The target was a mitochondrial single-stranded DNA-binding protein from Eurotiales fungi. Its site consisted mainly of β-strands, with adjoining loops, and mixed arginines with aromatic and aliphatic side chains.

Target sequence: MNTFASIRPTLRLAASAPTMAARSFSSSAARSVARMIITGRLGSEPELSATSTGQDIIRYSVGTSTGSRDKPHTSWFRVATFLPEGAQRDYILSLPKGTLVYLEGDASMRSYEDAEGRKQTSLSLVQRHLDVLKRGTSGEEESH

Starting nanobody (VHH) sequence: EVQLVESGGGLVQAGGSLRLSCVASGISSLPFITAWYRQPPGNERDWVATIFGDETKYADSVKGRFTVSRDNAKNTLYLQMNSLEPEDTATYYCWDFDLDIWGQGTLVTVSS

A model of the two together, with the target as the first chain:
Amino acid sequence: MNTFASIRPTLRLAASAPTMAARSFSSSAARSVARMIITGRLGSEPELSATSTGQDIIRYSVGTSTGSRDKPHTSWFRVATFLPEGAQRDYILSLPKGTLVYLEGDASMRSYEDAEGRKQTSLSLVQRHLDVLKRGTSGEEESH
Amino acid sequence: EVQLVESGGGLVQAGGSLRLSCVASGISSLPFITAWYRQPPGNERDWVATIFGDETKYADSVKGRFTVSRDNAKNTLYLQMNSLEPEDTATYYCWDFDLDIWGQGTLVTVSS
């Protein structure tokens, strides 16, 4: 019964109050980072992709819609996160398709050749922060 | 084609150390999420360690003894294994989370 309301200001507060004195994250001279911020809707229920032991990776996708009513376009972003067994994992796994989220993720883009020799590009996000803005209603137990 | 190739396995006495390597080829970079797994003889594949982004996580059985790291310039994932025990005997695999592909494995045998 944990509510998502307790985390609604998290991204804003965390972003608005990073203690520069505590830590200089902007010292990216030592490393590079690509960060994407997305507000969109879950394309399916998040899934645990654990193997037979010990691994707690959750995968989901987030869609952003653009375009007109006549020609809508949805961009899909694959997202993963590590969440050990516990209440937070259970909460994320309970989110139904269509849930509106605010996502901050570290982005990685890779190119490779598929089995037929065709060049492909893969974009993946690793969740750094997720706020549920509005819980979806499709296919699941809405707030009982 | 994308390939992951592990190396560095071998026979080592209990208490010894080994460093495993996993080289990714056919792809522009290692994924954000990559991991080491191991399969003891006659058993299922067990998770060992994961790097995601700049964070690392370890199975309890190896925490404090194993260190995972990577060199993005060489597209190489490493597993430093110290204080090896006979229970660490297994074939060790690396895993690319994005493409869900595995390497061929490198055998580590720890004798008492």
């Amino acid at each position: 019964m944990n509510t998502f309301a307790s985390i609604r200001p998290t991204l804003r507060l965390a972003a608005s109050a990073p203690t520069m004195a505590a830590r200089s994250f902007s010292s990216s001279a030592a490393r590079s980072v690509a960060r994407m911020i997305i507000t969109g809707r879950l394309g399916s229920e998040p899934e645990l992709s654990a193997t037979s032991t010990g691994q707690d990776i959750i995968r989901y996708s987030v869609g952003t819609s653009t375009g007109s009513r006549d020609k809508p376009h949805t961009s899909w972003f694959r997202v993963a996160t590590f969440l050990p067994e516990g209440a937070q994992r259970d909460y994320i796994l309970s989110l139904p398709k269509g849930t509106l989220v605010y996502l901050e993720g570290d982005a990685s883009m890779r190119s490779y050749e598929d089995a037929e020799g065709r060049k492909q590009t893969s974009l993946s996000l690793v969740q750094r922060h997720l706020d549920v803005l509005k819980r979806g209603t499709s296919g699941e137990e809405e707030s009982h | 084609e994308v390939q992951l190739v592990e190396s560095g396995g071998g026979l080592v006495q209990a208490g010894g150390s080994l460093r495993l390597s996993c080289v990714a080829s056919g792809i522009s970079s290692l994924p954000f999420i990559t991991a080491w797994y191991r399969q003891p003889p006659g058993n299922e594949r067990d998770w060992v360690a994961t790097i995601f982004g700049d964070e690392t996580k370890y199975a309890d059985s190896v925490k404090g003894r194993f260190t995972v790291s990577r060199d993005n310039a060489k597209n190489t994932l490493y597993l430093q294994m110290n204080s090896l025990e006979p229970e660490d005997t297994a074939t060790y695999y690396c895993w690319d989370f994005d493409l869900d592909i595995w390497g061929q494995g490198t055998l580590v045998t720890v004798s008492s």

Numbering runs sequentially along each chain and follows no antibody scheme. All structures and outcomes came from computation, not from measurement.

In the starting model, the binder's CDR1 lay against target R110, S111 and Y112. From CDR3, D96 and D98 formed salt bridges with target R110, while F97 rested on target I57, R59 and A80. CDR2 reached target F82. Each round applied several swaps to the best design so far, called the reference, and was judged against it.

Round 1 combined G26L and I27S in CDR1 with D96G in CDR3. G26 had grazed target Y112 and E113, I27 had rested on target R110 and Y112, and D96 had paired with that arginine. Predicted affinity fell sharply, and no reliable pose emerged. Losing a hydrophobic contact and a salt bridge together was a plausible cause.

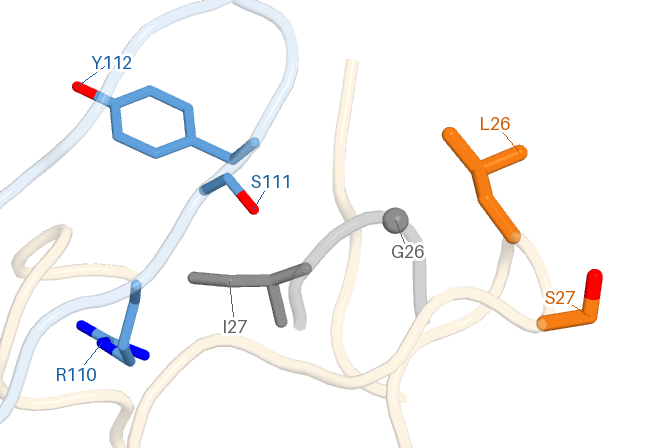
I27S and G26L, overlaid on the earlier pose near target R110, S111 and Y112, with old side chains gray, new ones orange and target residues blue. Here and below, any dashes link polar atoms that lie close in one sampled model; some don't hold up in repeat predictions, and the text doesn't count them.

Round 2 paired S28T with D98G. S28 had hydrogen-bonded to the backbone of target S111, while D98 had engaged target R110 and hydrogen-bonded to target S124. The variant came out behind in the prediction. Its placement was uncertain, but glycine had no side chain to replace the aspartate's contacts, which may have mattered.

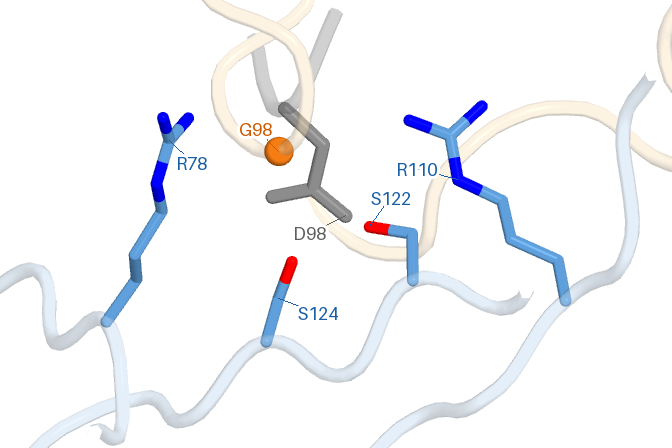
D98G beside target R78, R110, S122 and S124.

In round 3, S28K and S29I replaced CDR1 serines that had hydrogen-bonded to target S111 and R110, respectively. The predicted effect was negative. No dependable contacts could be read, although larger side chains might have hindered the loop's close approach to the target strand.

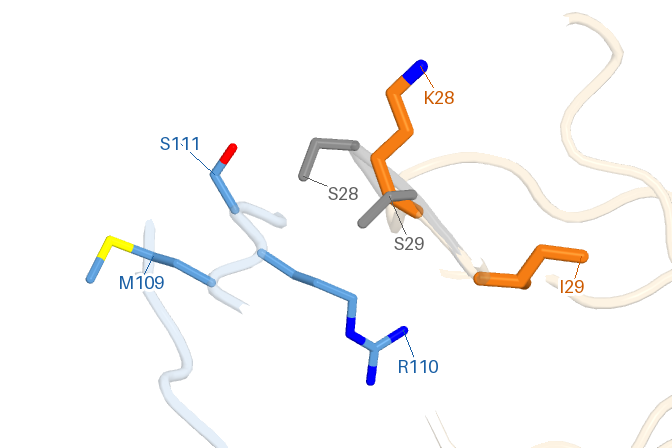
S28K and S29I, overlaid on the earlier pose near target M109, R110 and S111.

Round 4 introduced F52Y, D96Y and D98N. F52 in CDR2 had only brushed target F82, whereas both aspartates had paired with target R110. The swaps were expected to reduce affinity greatly, and the binder had no well-defined position. Neutralizing both charges that faced the arginine probably contributed.

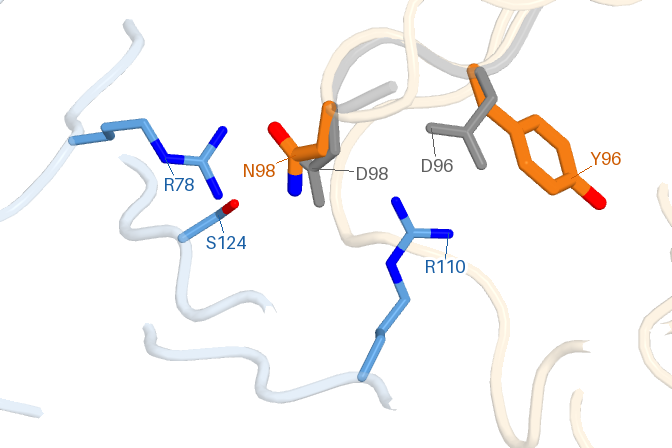
D98N and D96Y, overlaid on the earlier pose near target R78, R110 and S124.

Round 5 brought together S28T, P31L and F52Q. S28 had bonded to target S111, P31 had leaned on target R110, and F52 had lightly touched target F82. This design came out far behind in the prediction, without a trustworthy pose. Removing proline may have loosened CDR1, but the swaps could not be separated.

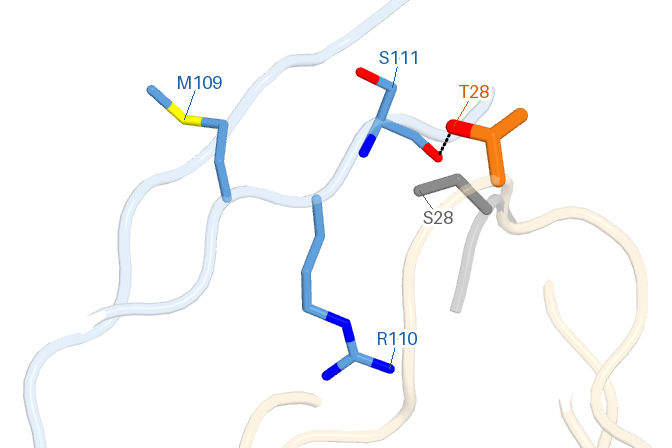
S28T beside target M109, R110 and S111.

The swaps in round 6 were S29H and D98V. Both original residues had engaged target R110, S29 through a backbone hydrogen bond and D98 through a salt bridge. Predicted affinity dropped steeply. The geometry was unresolved, so disruption around the arginine remained only a likely explanation.

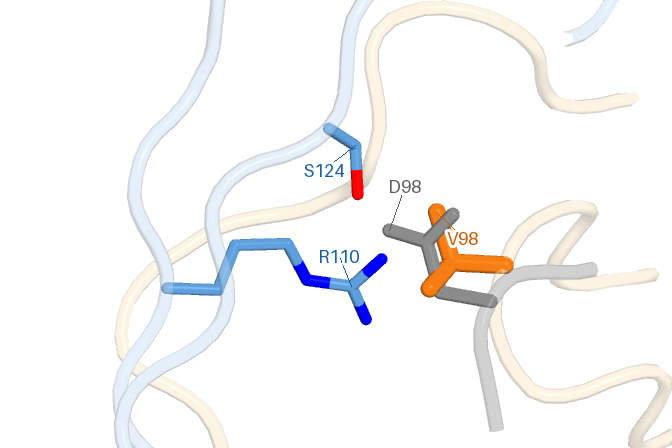
D98V beside target R110 and S124.

Round 7 altered adjacent CDR3 positions with D98A and L99G. D98 had contacted target R110 and S124, and L99 had lain against target Y112. The predicted effect was strongly negative, and the binder could not be placed reliably. Shortening both side chains presumably removed contacts while offering nothing in exchange.

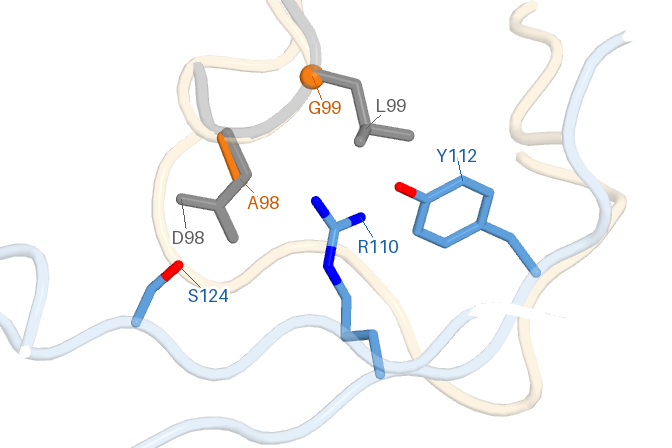
D98A and L99G, overlaid on the earlier pose near target R110, Y112 and S124.

Round 8 changed each CDR, through S28R, F52S and D98S. The old residues had, respectively, bonded to target S111, skimmed target F82, and held target R110 and S124. Predicted affinity fell by a wide margin. No convincing pose was found, but adding a positive charge and removing a negative one near the arginine could have been unfavorable.

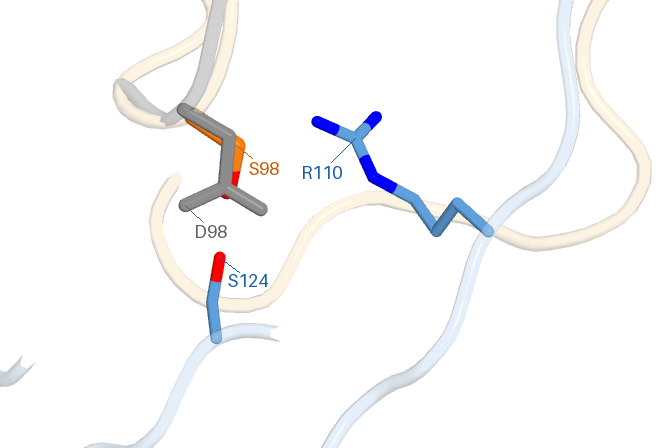
D98S, overlaid on the earlier pose near target R110 and S124.

Round 9 joined I27E to D98S. I27 had covered target R110 and Y112, and D98 had paired with the same arginine. The variant came out behind in the prediction, leaving the starting design as the reference. Its pose was uncertain, and an acid in CDR1 apparently did not make up for the side chains removed.

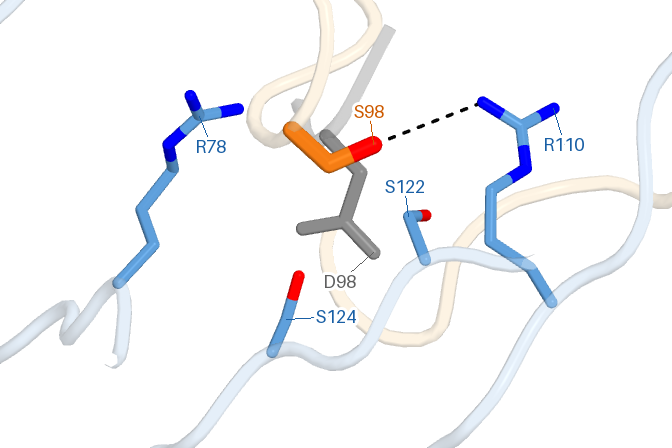
D98S beside target R78, R110, S122 and S124.

Round 10 made G53S in CDR2 and D100E in CDR3, where neither residue had kept steady contact with the target. Predicted affinity rose, and the variant became the reference. S53 hydrogen-bonded to target R128, and E100 lay against target R59 in a salt bridge, probably because glutamate reaches farther than aspartate. Packing was lost between binder W95 and target I57, and between binder D98 and target R110. Either new polar contact, or both, could have accounted for the gain.

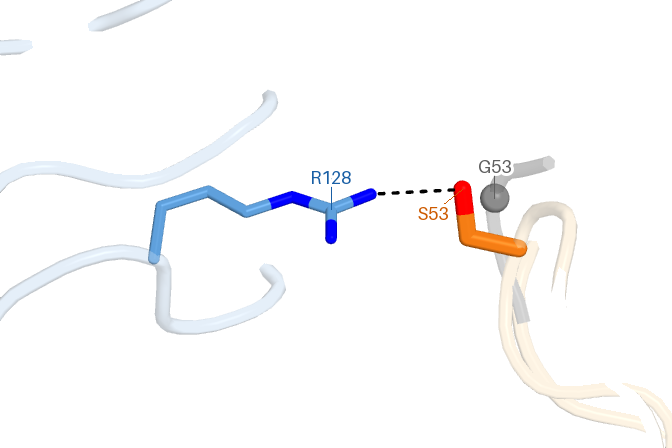
G53S beside target R128.

Round 11 applied S28T, L30D and D98F to this reference. S28 had bonded to target S111, and L30 had grazed target R110. D98 had paired with that arginine and hydrogen-bonded to target R78 and S124. The predicted effect was strongly negative. Without a reliable pose, it was unclear whether phenylalanine had found anything to offset the lost salt bridge.

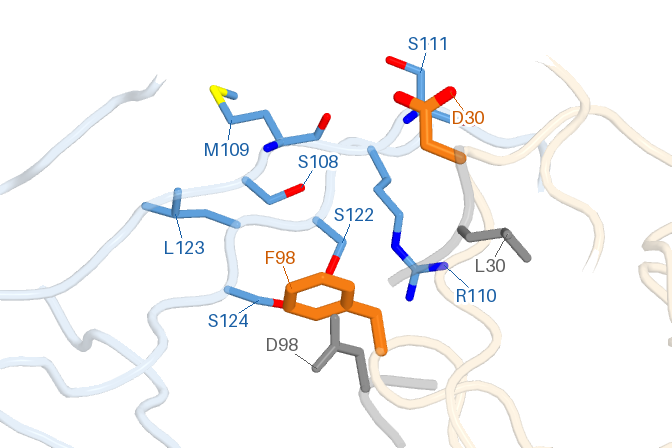
D98F and L30D, overlaid on the earlier pose near target S108 to S111 and S122 to S124.

Round 12 comprised I27F, S28T and F52Y. I27 had rested on target R110 and Y112, S28 had bonded to target S111, and F52 by now lay against target T81, F82 and V126. Predicted affinity was essentially unchanged, so the swaps were not kept. F27 retained the same partners, T28 kept the hydrogen bonds, and Y52 still met target F82 and V126. The largely preserved contacts were consistent with a neutral result.

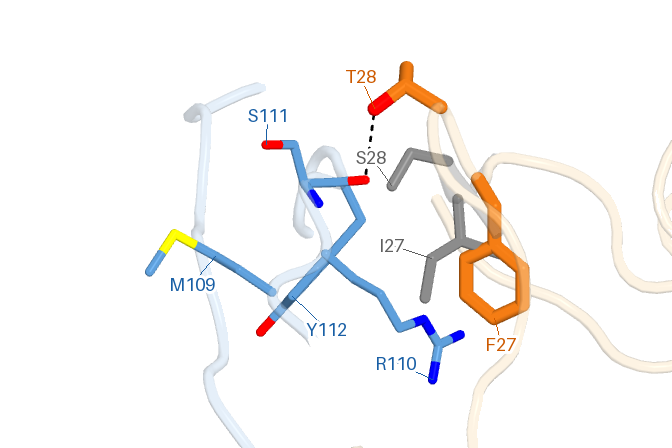
S28T and I27F beside target M109, R110, S111 and Y112.

Round 13 tested L30D and D98F alone, replacing a leucine at the edge of target R110 and an aspartate paired with it. The pair was expected to reduce affinity greatly, and no dependable pose was obtained. A loss like that of round 11 therefore did not require S28T.

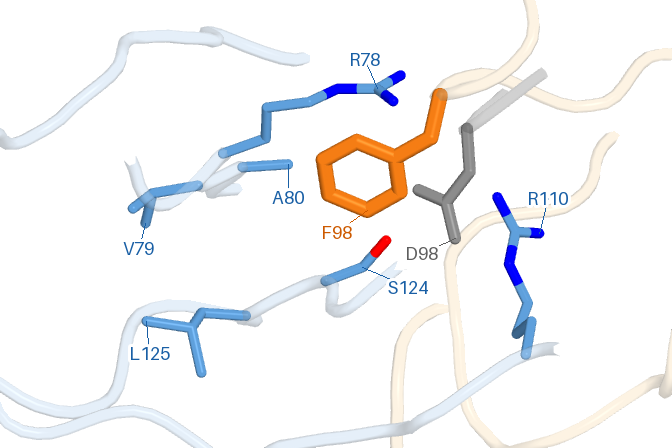
D98F beside target R78, V79, A80, R110, S124 and L125.

In round 14, S28T accompanied T34V in CDR1. S28 had touched and hydrogen-bonded to target S111, while T34 had no persistent target contact. The design came out ahead in the prediction, and both swaps were carried forward. T28 preserved the serine's interactions, V34 made no steady contact, and framework Y37 gained a hydrogen bond to target Q55. Contacts at the swapped positions did not explain the gain, which may have been indirect.

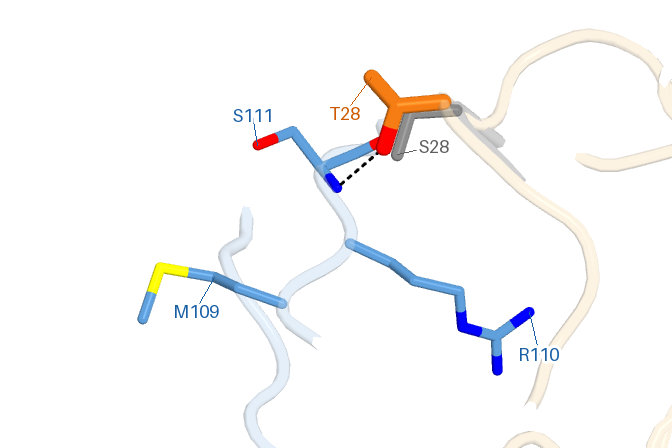
S28T beside target M109, R110 and S111.

Round 15 placed L30D and D98F on the updated reference. There, L30 had brushed target R110, and D98 had bonded to target R110 and S124. Predicted affinity fell sharply. F98 settled against target A80 and S124 and made a backbone hydrogen bond to target R78, while D30 only skimmed the surface. However, target R110 lost the salt bridge from position 98 and its contacts with binder S29 and P31, losses that may have outweighed the new packing.

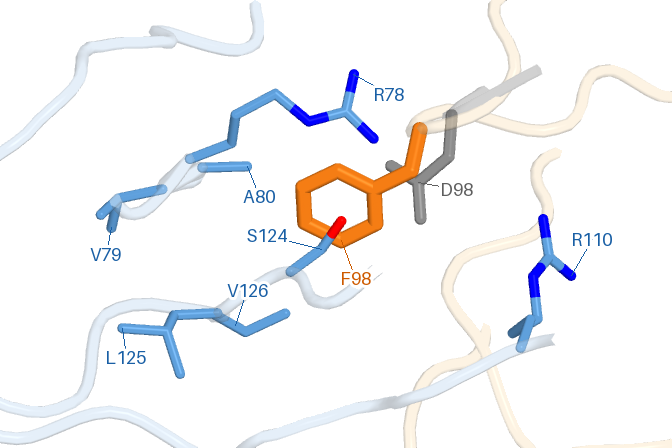
D98F among target R78 to A80, R110 and S124 to V126.

Round 16 combined L30D, F52I and D98F. L30 and D98 had the contacts just described, and F52 had spanned target I57, A80, T81, F82 and V126. The variant came out far behind in the prediction. F98 lay along target R78, V79, A80 and S124, but I52 reached only target F82 and V126. Binder S29 traded its hydrogen bond with target R110 for one with target M109, and binder P31 and L99 lost packing. Extensive contact by F98 was evidently insufficient in this setting.

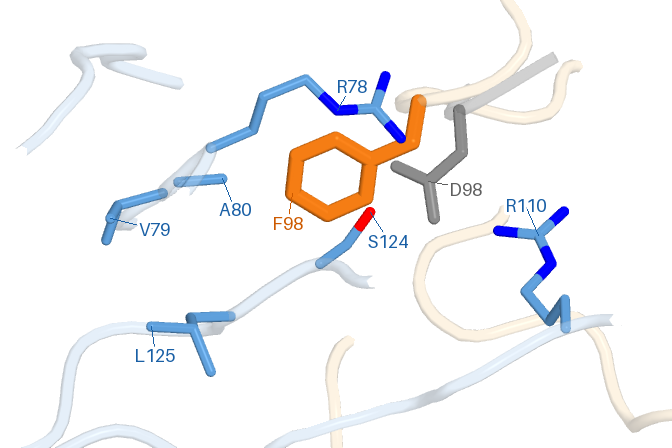
D98F among target R78, V79, A80, R110, S124 and L125.

Round 17 combined S29G, L30D and D98F. All three old residues had met target R110: S29 by packing and a backbone hydrogen bond, L30 marginally, and D98 by a salt bridge. The swaps were expected to enhance affinity, and the variant became the reference. F98 packed along target R78, V79, A80 and S124, with a backbone hydrogen bond to R78. D30 gained a backbone hydrogen bond to target S108, and binder L99 met target R110 as binder P31 left it. G29 touched the target only lightly, and binder T28 kept just its backbone pairing with target S111. Only S29G distinguished this design from that of round 15, so glycine made the difference in this background. Its small size and flexibility probably let CDR1 settle in a way compatible with D30 and F98.

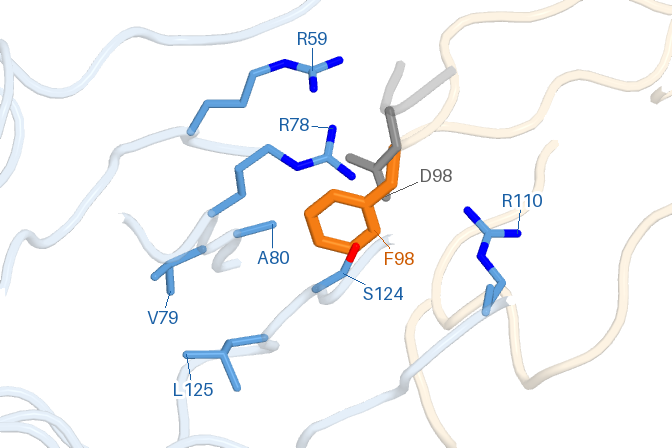
D98F among target R59, R78 to A80, R110, S124 and L125.

Round 18 introduced G26P, I27V and K57R. G26 had skimmed target S111 to E113, I27 had rested on target R110 and Y112, and K57 in CDR2 had lain against target F82. The predicted effect was negative, and the reference was retained. Each new residue kept the same partners, and binder F52 gained contact with target A80, so the contacts did not account for the decline.

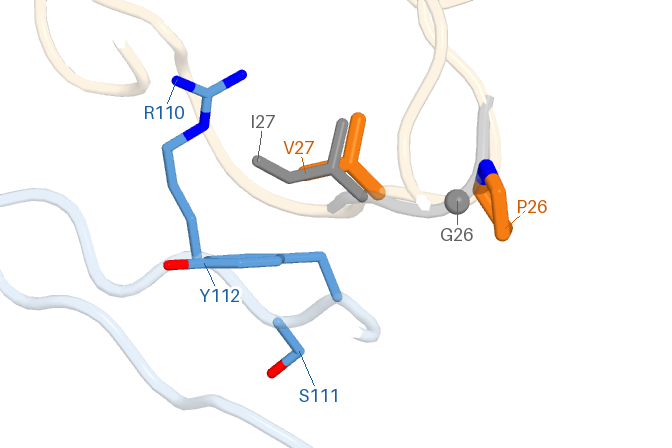
I27V and G26P near target R110, S111 and Y112, with the old binder overlaid on the new pose.

The best design was that of round 17, which carried S28T, S29G, L30D, T34V, G53S, D98F and D100E. It came out far ahead of the start in the prediction, with a confidently modelled interface.

Final sequence: EVQLVESGGGLVQAGGSLRLSCVASGITGDPFIVAWYRQPPGNERDWVATIFSDETKYADSVKGRFTVSRDNAKNTLYLQMNSLEPEDTATYYCWDFFLEIWGQGTLVTVSS

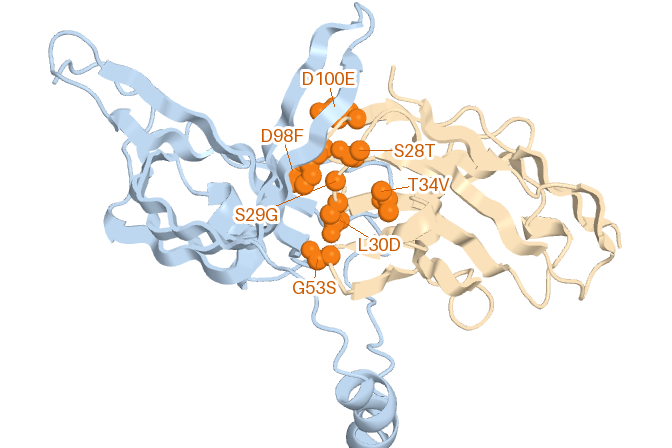
The whole final complex, with the target pale blue, the binder pale orange and side chains that differ from the start as orange spheres.

Overall, the predictions favored a binder whose CDR1 backbone hydrogen-bonded to target S108 and S111, here through D30 and T28. Substantial hydrophobic side chains flanked this stretch, with I27 on target R110 and Y112, and F32 on target D106 to S108 and V126. Aromatic residues covered the neighboring strands: F52 met target I57, T81, F82 and V126, F97 met target I57, R59 and A80, and F98 met target R78 to A80 and S124. Acidic side chains matched the arginines, with D96 at target R110 and the longer E100 at target R59.

The predictions disfavored every variant that replaced D96, put a small or neutral polar residue at position 98, enlarged position 26 or 29, or removed the aromatic ring at position 52, although these swaps always came with others. Above all, they favored choosing CDR1 and CDR3 together. The pairing of D30 with F98 came out ahead with glycine at position 29, and far behind whenever serine remained there.